The target is NrdI from Bacteroidota, a flavoprotein that helps assemble the metal cofactor of class Ib ribonucleotide reductase. The site is largely helical, combining the C-terminal helix with nearby helices and loops.

Target sequence: MQNWIYYDSKTGNVDRFVHKLEAKTGWTIRRINEDLAISEPGHLITFTTGKGEVPIVTDRFMQQNHAFIRTVSASGNKNWGQNYGRAADRVAALYKLPLLFKFELSGSMLDVQQYIDKIIEYHEYYEHQESNDYQKMDIA

The binder is a 116-residue nanobody, starting from: QVQLQESGGGLVQAGGSLRLSCVASGRTSGIYPMVWFRQAPGKERKFVAAIKDDLTSYAESVKGRFTISRDNAKNTVHLQMNSLKPEDTAVYYCHSTLRYTFRQYWGKGTQVTVSS

Computed backbone of the complex, before any changes:
């Protein structure tokens, strides 16, 4: 399955994570900016500031594009305690989206594989549910 | 299958108003969100407005002039277009995807022409 991965990165952590992800999957990665308007549905990976805030570029991007985003994930630093990956929690709550995954810094290859597995599970589980709903409507 | 059908286009003078409608039919339980795009002659399709549940978003060029709304009882989305400008002239398309599989559906479009 082809996936669009939209991402924000400040210090290169998320950038390194998504390039490992791209190498392993061939999925399309797209670094966001404040003016980017998208039309392809996809998934967001962002980062969290030490204060648990949503990055400004992510915030602007989501205000315009939230209708196309299906899941939210974030990089963080566990030294920040309650603020670890909190940007993903805030975005997910604001736009009523599933929080999918949190990882430290640029992520290990295990983190990359776990993210891949969660994306595949998201699509396969819900693809089954949508087919069942479609099939039931046709029969009735 | 989901089918999307737009209506409400036409010719209007600058400063005027139009109300577009998009009716969704077929298996609509999984569609999410509902989006308006527009395409001017010789240009790429551009985002206009979207509604997802009670959340809305707008392209900067239409904020304050266009309002998107949904009537879930009729599976219909509306685009109220006020203070129309010649630059708003385009074919307006209704678009949606299935919530989880990202399968996309497009309407056939409705022409809006704004004369000066």
């Amino acid at each position: 399955m082809q996936n669009w991965i939209y991402y924000d990165s400040k210090t290169g952590n998320v950038d390194r994570f998504v390039h490992k992800l791209e190498a392993k999957t061939g999925w399309t990665i797209r670094r966001i900016n404040e003016d980017l308007a998208i039309s392809e549905p996809g998934h967001l990976i962002t980062f969290t500031t030490g204060k648990g805030e949503v990055p400004i570029v992510t915030d602007r991007f989501m205000q315009q594009n939230h209708a196309f985003i299906r899941t939210v994930s974030a990089s963080g630093n566990k030294n920040w305690g309650q603020n670890y990956g909190r940007a993903a929690d805030r975005v997910a709550a604001l736009y009523k989206l599933p929080l999918l995954f949190k990882f430290e810094l640029s992520g290990s290859m295990l983190d990359v594989q776990q993210y891949i597995d969660k994306i595949i599970e998201y699509h396969e589980y819900y693809e089954h549910q949508e087919s069942n709903d479609y099939q039931k409507m046709d029969i009735a | 299958q989901v089918q999307l059908q737009e209506s409400g286009g036409g010719l209007v003078q600058a400063g005027g108003s139009l109300r577009l409608s998009c009716v969704a039919s077929g298996r609509t339980s999984g569609i999410y969100p509902m989006v308006w795009f527009r395409q001017a002659p010789g240009k790429e399709r551009k985002f206009v407005a979207a509604i997802k549940d009670d959340l809305t978003s707008y392209a900067e060029s239409v904020k304050g002039r266009f309002t998107i709304s949904r009537d879930n009882a009729k599976n219909t989305v509306h685009l109220q277009m006020n203070s129309l400008k010649p630059e708003d002239t385009a074919v307006y398309y209704c678009h949606s995807t299935l919530r989880y599989t990202f399968r996309q559906y497009w309407g056939k479009g409705t022409q809006v022409t704004v004369s000066s």

Both chains are numbered sequentially, without an antibody numbering scheme. All structures and effects on binding here are computed, not measured. Each step mutates the nanobody and is compared with the baseline, the best design so far.

What do Lys52Arg and Asp54Gly in CDR2 do alongside Tyr100Asn in CDR3? The starting design has no reliable pose, so the old contacts are unknown.

Result: predicted affinity is higher, and all three mutations enter the baseline. Arg52 lies against the target's Ala67 and Leu97 and hydrogen-bonds to its Tyr95 backbone. Asn100 bonds to the target's His123 and Glu130, while Gly54 makes no lasting contact. These polar anchors may help settle the pose.

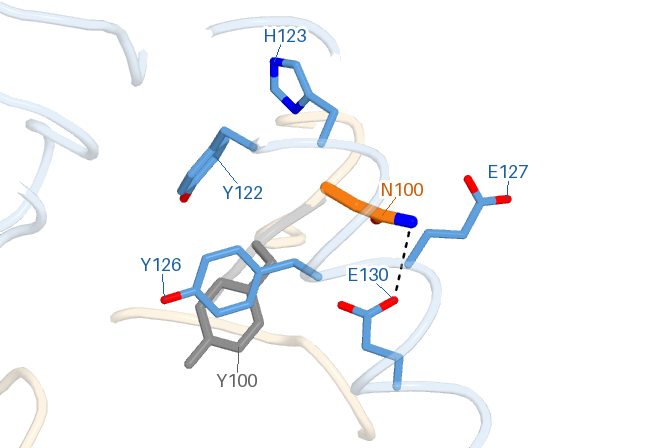
Tyr100Asn, with the old side chain gray, the new one orange, and target residues including His123 and Glu130 blue. Here and below, any dashes link polar atoms that lie close in one sampled model; the text counts only contacts that most of the models share.

How does Leu55Met with Asn100Lys fare? Leu55, in CDR2, rests on the target's Tyr95 and Lys96, and Asn100 bonds to its His123 and Glu130.

Result: predicted binding is greatly reduced, and no convincing pose remains. Lysine might seem suited to nearby glutamates, but it may be too long to replace asparagine.

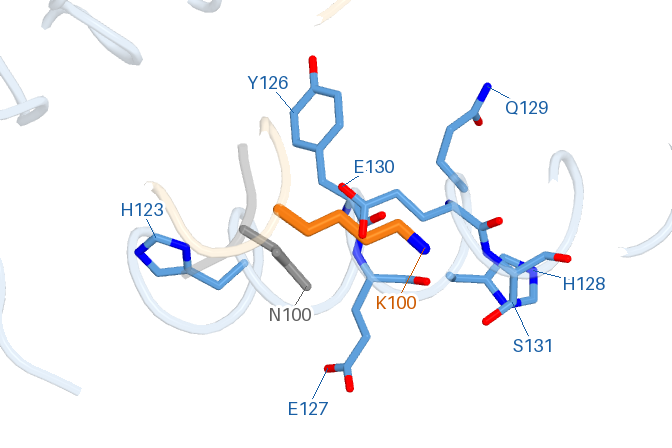
Asn100Lys laid onto the earlier pose, near the target's His123, Glu127 and Glu130.

What about Leu98Gly and Arg99Leu in CDR3? Leu98 has no consistent partner, and Arg99 leans on the target's Tyr126.

Result: predicted affinity increases sharply, and both are kept. In a shifted pose, the Gly98 backbone bonds to the target's Arg70. Leu99 still meets Tyr126 and adds backbone bonds to the target's Tyr122 and Glu130. Smaller side chains plausibly let the loop's main chain approach the surface.

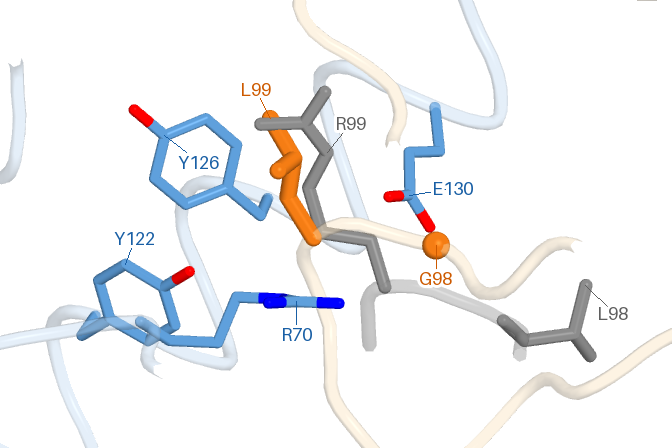
Leu98Gly and Arg99Leu with the target's Arg70, Tyr122, Tyr126 and Glu130.

What happens with Arg52Ala and Leu99Phe? Arg52 now bonds to the backbone of the target's Tyr95 and Lys96, while Leu99 sits on its Tyr126.

Result: the pair is expected to reduce affinity substantially. Phe99 preserves leucine's contacts, but Ala52 only touches the target's Ala67. Losing arginine's hydrogen bonds is the likelier cause.

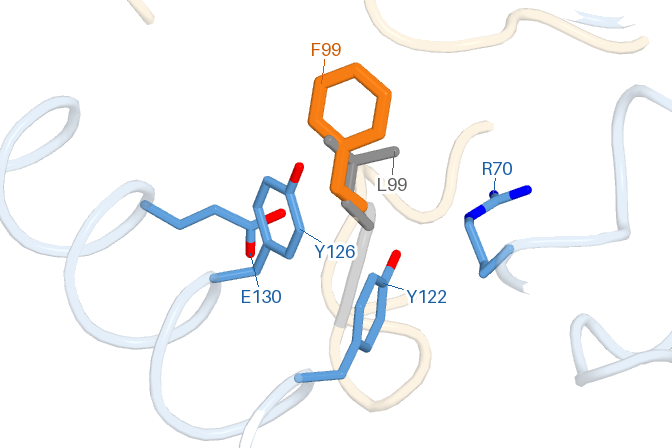
Leu99Phe beside the target's Tyr122, Tyr126 and Glu130.

What follows from Tyr32Val, in CDR1, with Gly98Thr? Tyr32 contacts the target's Glu130 and bonds to its Asp133, and Gly98 bonds to its Arg70.

Result: predicted affinity is much lower. The binder moves, Val32 finds no stable partner, and Thr98 only grazes Arg70 and Glu130. Valine lacks tyrosine's reach and hydroxyl, and branched threonine may distort the loop.

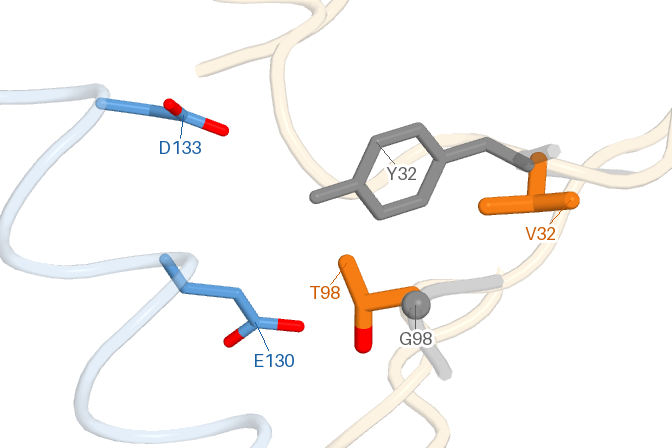
Tyr32Val and Gly98Thr near the target's Glu130 and Asp133.

And Tyr32Phe with Gly98Pro? The same tyrosine and glycine contacts are involved.

Result: predicted affinity falls steeply, despite new salt bridges elsewhere in a shifted pose. Phe32 has no regular contact and Pro98 merely brushes the target's Arg70. Phenylalanine cannot make the hydroxyl bond, and rigid proline may prevent the backbone shape glycine allows.

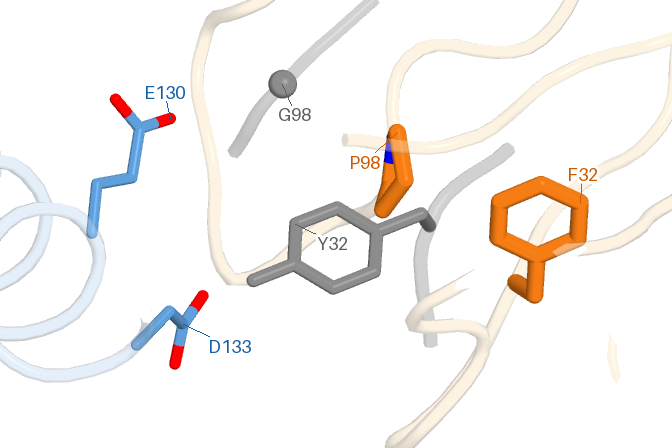
Tyr32Phe and Gly98Pro with the target's Glu130 and Asp133.

What is the effect of Leu55Asp and Asn100Arg? Leu55 lies on the target's Tyr95 and Lys96, and Asn100 now engages its His123, Tyr126, Glu127 and Glu130.

Result: predicted binding is severely reduced, with no dependable pose. Both new charges look complementary to their neighbours, but aspartate gives up nonpolar surface and arginine may not fit.

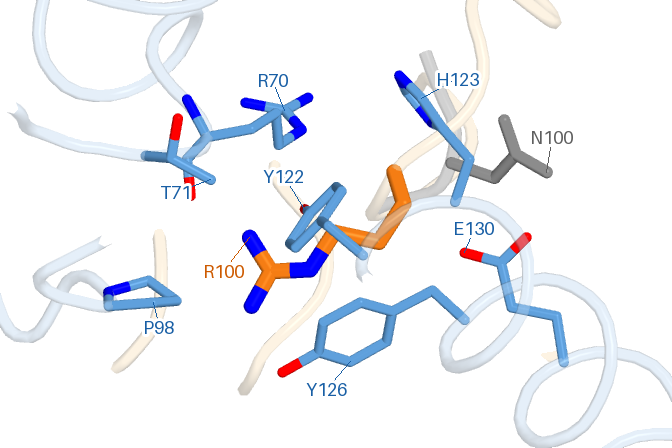
Asn100Arg laid onto the earlier pose, near the target's His123, Tyr126 and Glu130.

How do Leu55Val and Ser57Trp play out in CDR2? Leu55 covers the target's Tyr95 and Lys96, while Ser57 touches its His66 and bonds to its Gln64 backbone.

Result: these mutations are expected to enhance affinity, and they join the baseline. Trp57 spreads across the target's His66, Tyr95 and Lys96 and bonds to its Leu94 backbone, while Val55 retains Lys96. The broad indole probably fills this patch better, perhaps using room freed by valine. As the pose adjusts, the binder's Tyr32 moves onto the target's Arg70.

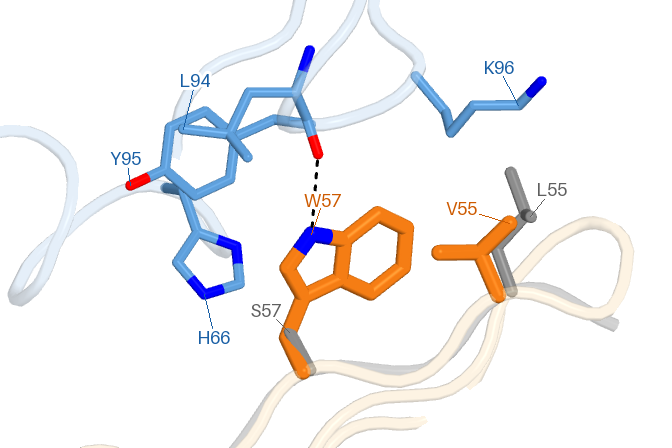
Ser57Trp and Leu55Val by the target's His66, Leu94, Tyr95 and Lys96, with the old binder laid onto the new pose.

What if Arg52Lys and Asn100Tyr restore two starting residues? Arg52 bonds to the target's Tyr95 backbone, and Asn100 nestles among its His123, Tyr126, Glu127 and Glu130.

Result: predicted affinity drops heavily and the pose becomes uncertain. This suggests that at least one of these positions mattered in the first step.

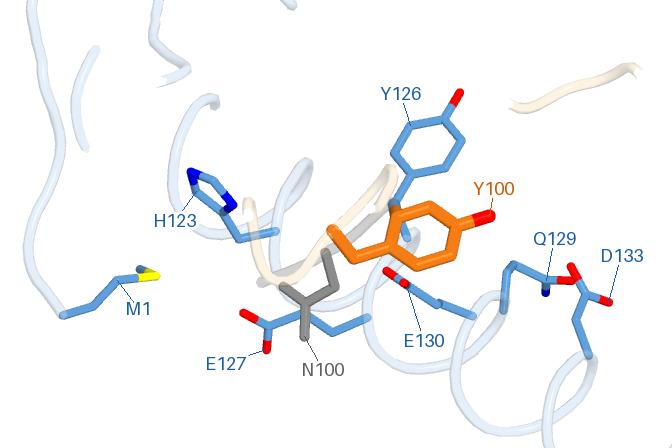
Asn100Tyr near the target's His123, Tyr126, Glu127 and Glu130.

How does CDR3 respond to Leu99Pro, Thr101Ile and Phe102Ile? Leu99 meets the target's Tyr126, Thr101 bonds to its Glu130, and Phe102 sits among its Pro41, His43, Arg70, Tyr122 and His123.

Result: predicted binding is strongly reduced. Pro99 keeps Tyr126, but the pose shifts so that Ile101 occupies part of the phenylalanine's pocket and Ile102 only skims the target's Glu127. Isoleucine probably replaces neither the hydroxyl nor the flat ring well.

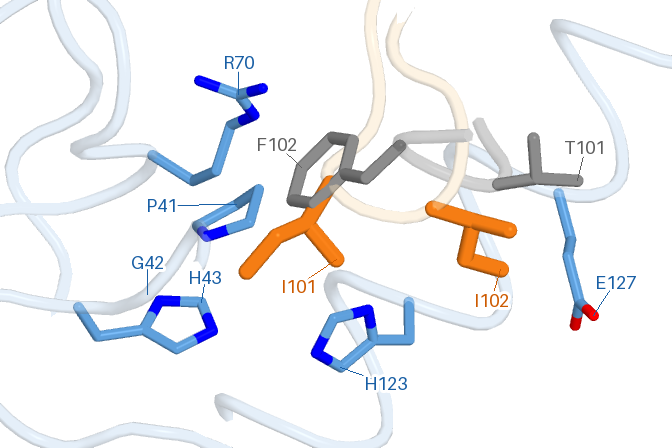
Thr101Ile and Phe102Ile near the target's Pro41, Arg70, His123 and Glu127, with the old binder laid onto the new pose.

What about His95Ser with Phe102Leu, both in CDR3? The binder's His95 rests on the target's Phe68, and Phe102 fills the pocket beside its Pro41.

Result: predicted affinity is far lower. Ser95 loses contact, Leu102 makes only glancing ones, and the binder's Thr101 no longer bonds to the target's Glu130. Hydrophobicity alone seems insufficient at 102, though the missing histidine may also matter.

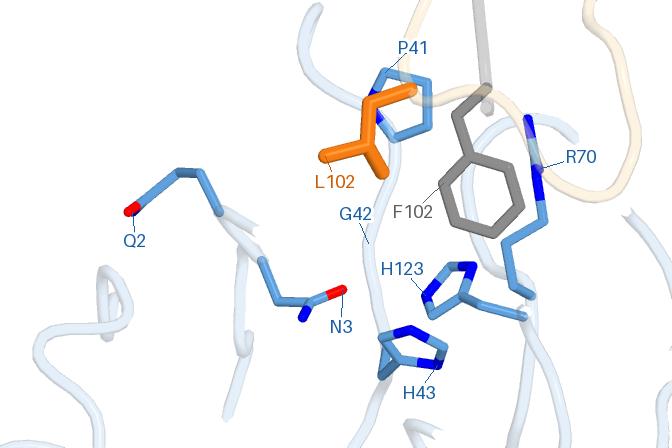
Phe102Leu near the target's Gln2, Asn3, Pro41 and His43.

Where do Val35Gln, in CDR1, and Gly98Phe lead? Val35 touches the target's Ala67, and Gly98 now just grazes its Glu130.

Result: predicted affinity decreases markedly. Gln35 keeps Ala67 and Phe98 presses on Glu130, but the binder shifts, and its Tyr32 and Thr97 both lose the target's Arg70. Bulk at 98 may displace the loop.

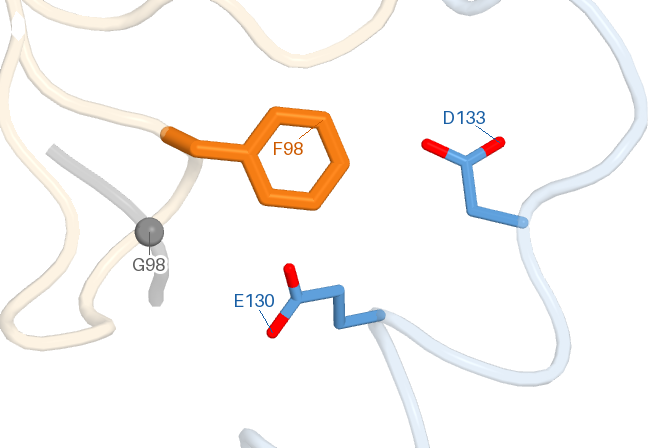
Gly98Phe with the target's Glu130 and Asp133.

What do Arg52Val and Asn100Thr do? They replace the residues bonding to the target's Tyr95 backbone and to its His123 and Glu130.

Result: a large loss of affinity is predicted, with no credible pose. Valine has no side-chain donor, and threonine, though small and polar, may not reproduce the geometry of asparagine's amide.

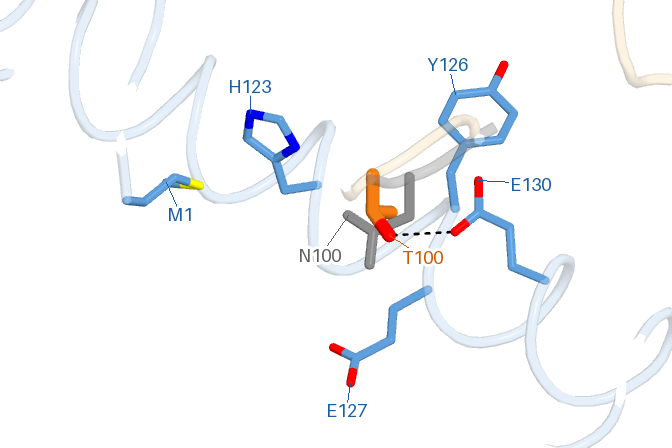
Asn100Thr among the target's His123, Tyr126, Glu127 and Glu130.

How do Gly26Leu and Tyr32Phe fare in CDR1? Gly26 hardly reaches the target's Met137, and Tyr32 lies against its Arg70.

Result: predicted affinity is lower. In an altered pose, Leu26 contacts Met137 and Phe32 moves to the target's Asp133 and Met137. Leaving Arg70 may cost more than these add, but the contacts give no clear explanation.

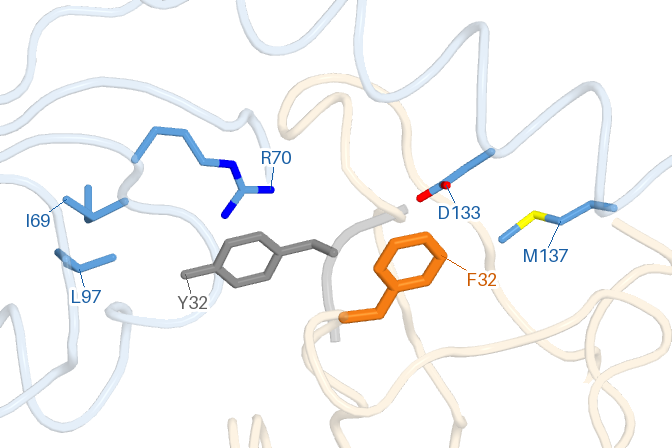
Tyr32Phe with the target's Arg70, Asp133 and Met137.

What comes of Leu99Phe with Phe102Trp? Leu99 lies on the target's Tyr126, and Phe102 occupies the pocket between its Pro41 and His123.

Result: predicted binding is much reduced. Trp102 retains only His123, and Phe99 touches the helix lightly. Since Phe99 kept its contacts in an earlier variant, an oversized tryptophan is the more likely cause of the displaced pose.

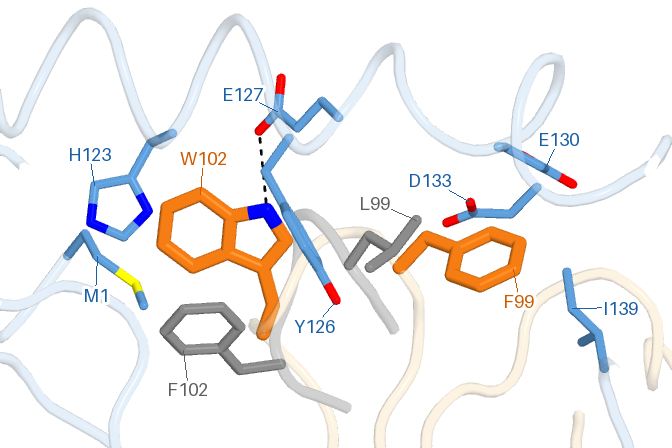
Leu99Phe and Phe102Trp near the target's His123, Tyr126 and Glu130.

And Leu99Gln with Phe102Tyr? Again, the old residues contact the target's Tyr126 and its Pro41 pocket.

Result: the pair is expected to reduce affinity greatly. Gln99 has no persistent partner, while Tyr102 leaves most of the pocket, touching the target's Met1 and bonding to its Asn3 and His123. The hydroxyl may redirect the ring, and glutamine may cover Tyr126 poorly.

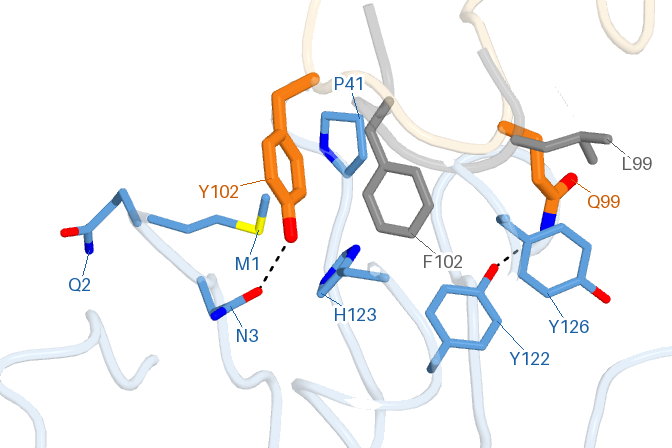
Leu99Gln and Phe102Tyr near the target's Met1, Asn3, His123 and Tyr126.

The best design is the baseline from step eight, carrying Lys52Arg, Asp54Gly, Leu55Val, Ser57Trp, Leu98Gly, Arg99Leu and Tyr100Asn. Its modelled interface is confident, and its predicted affinity is far higher than at the start.

Final sequence: QVQLQESGGGLVQAGGSLRLSCVASGRTSGIYPMVWFRQAPGKERKFVAAIRDGVTWYAESVKGRFTISRDNAKNTVHLQMNSLKPEDTAVYYCHSTGLNTFRQYWGKGTQVTVSS

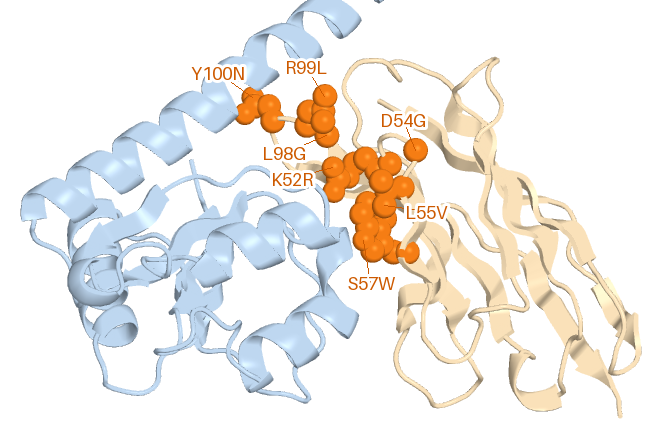
The final complex, with the target pale blue, the binder pale orange and mutated side chains as orange spheres.

What does this target want? Mutations always came in groups, so individual preferences are inferences. The predictions favor a compact CDR3 against the C-terminal helix: glycine at 98, leucine at 99 on the target's Tyr126, and asparagine at 100 and threonine at 101 hydrogen-bonding around its His123 and Glu130. Phenylalanine at 102 suits the adjoining pocket.

In CDR2, they favor arginine at 52 to reach the target's Tyr95 backbone, and a small hydrophobic residue at 55 beside tryptophan at 57. The binder's Tyr32 and Thr97 hold the target's Arg70, while its Phe37, His95 and Trp106 surround the target's Phe68.

The predictions argue against adding a side chain at 98, placing long or charged residues at 100, and changing the ring at 102. Here, shape and hydrogen-bond geometry appear to count for more than simply matching charges.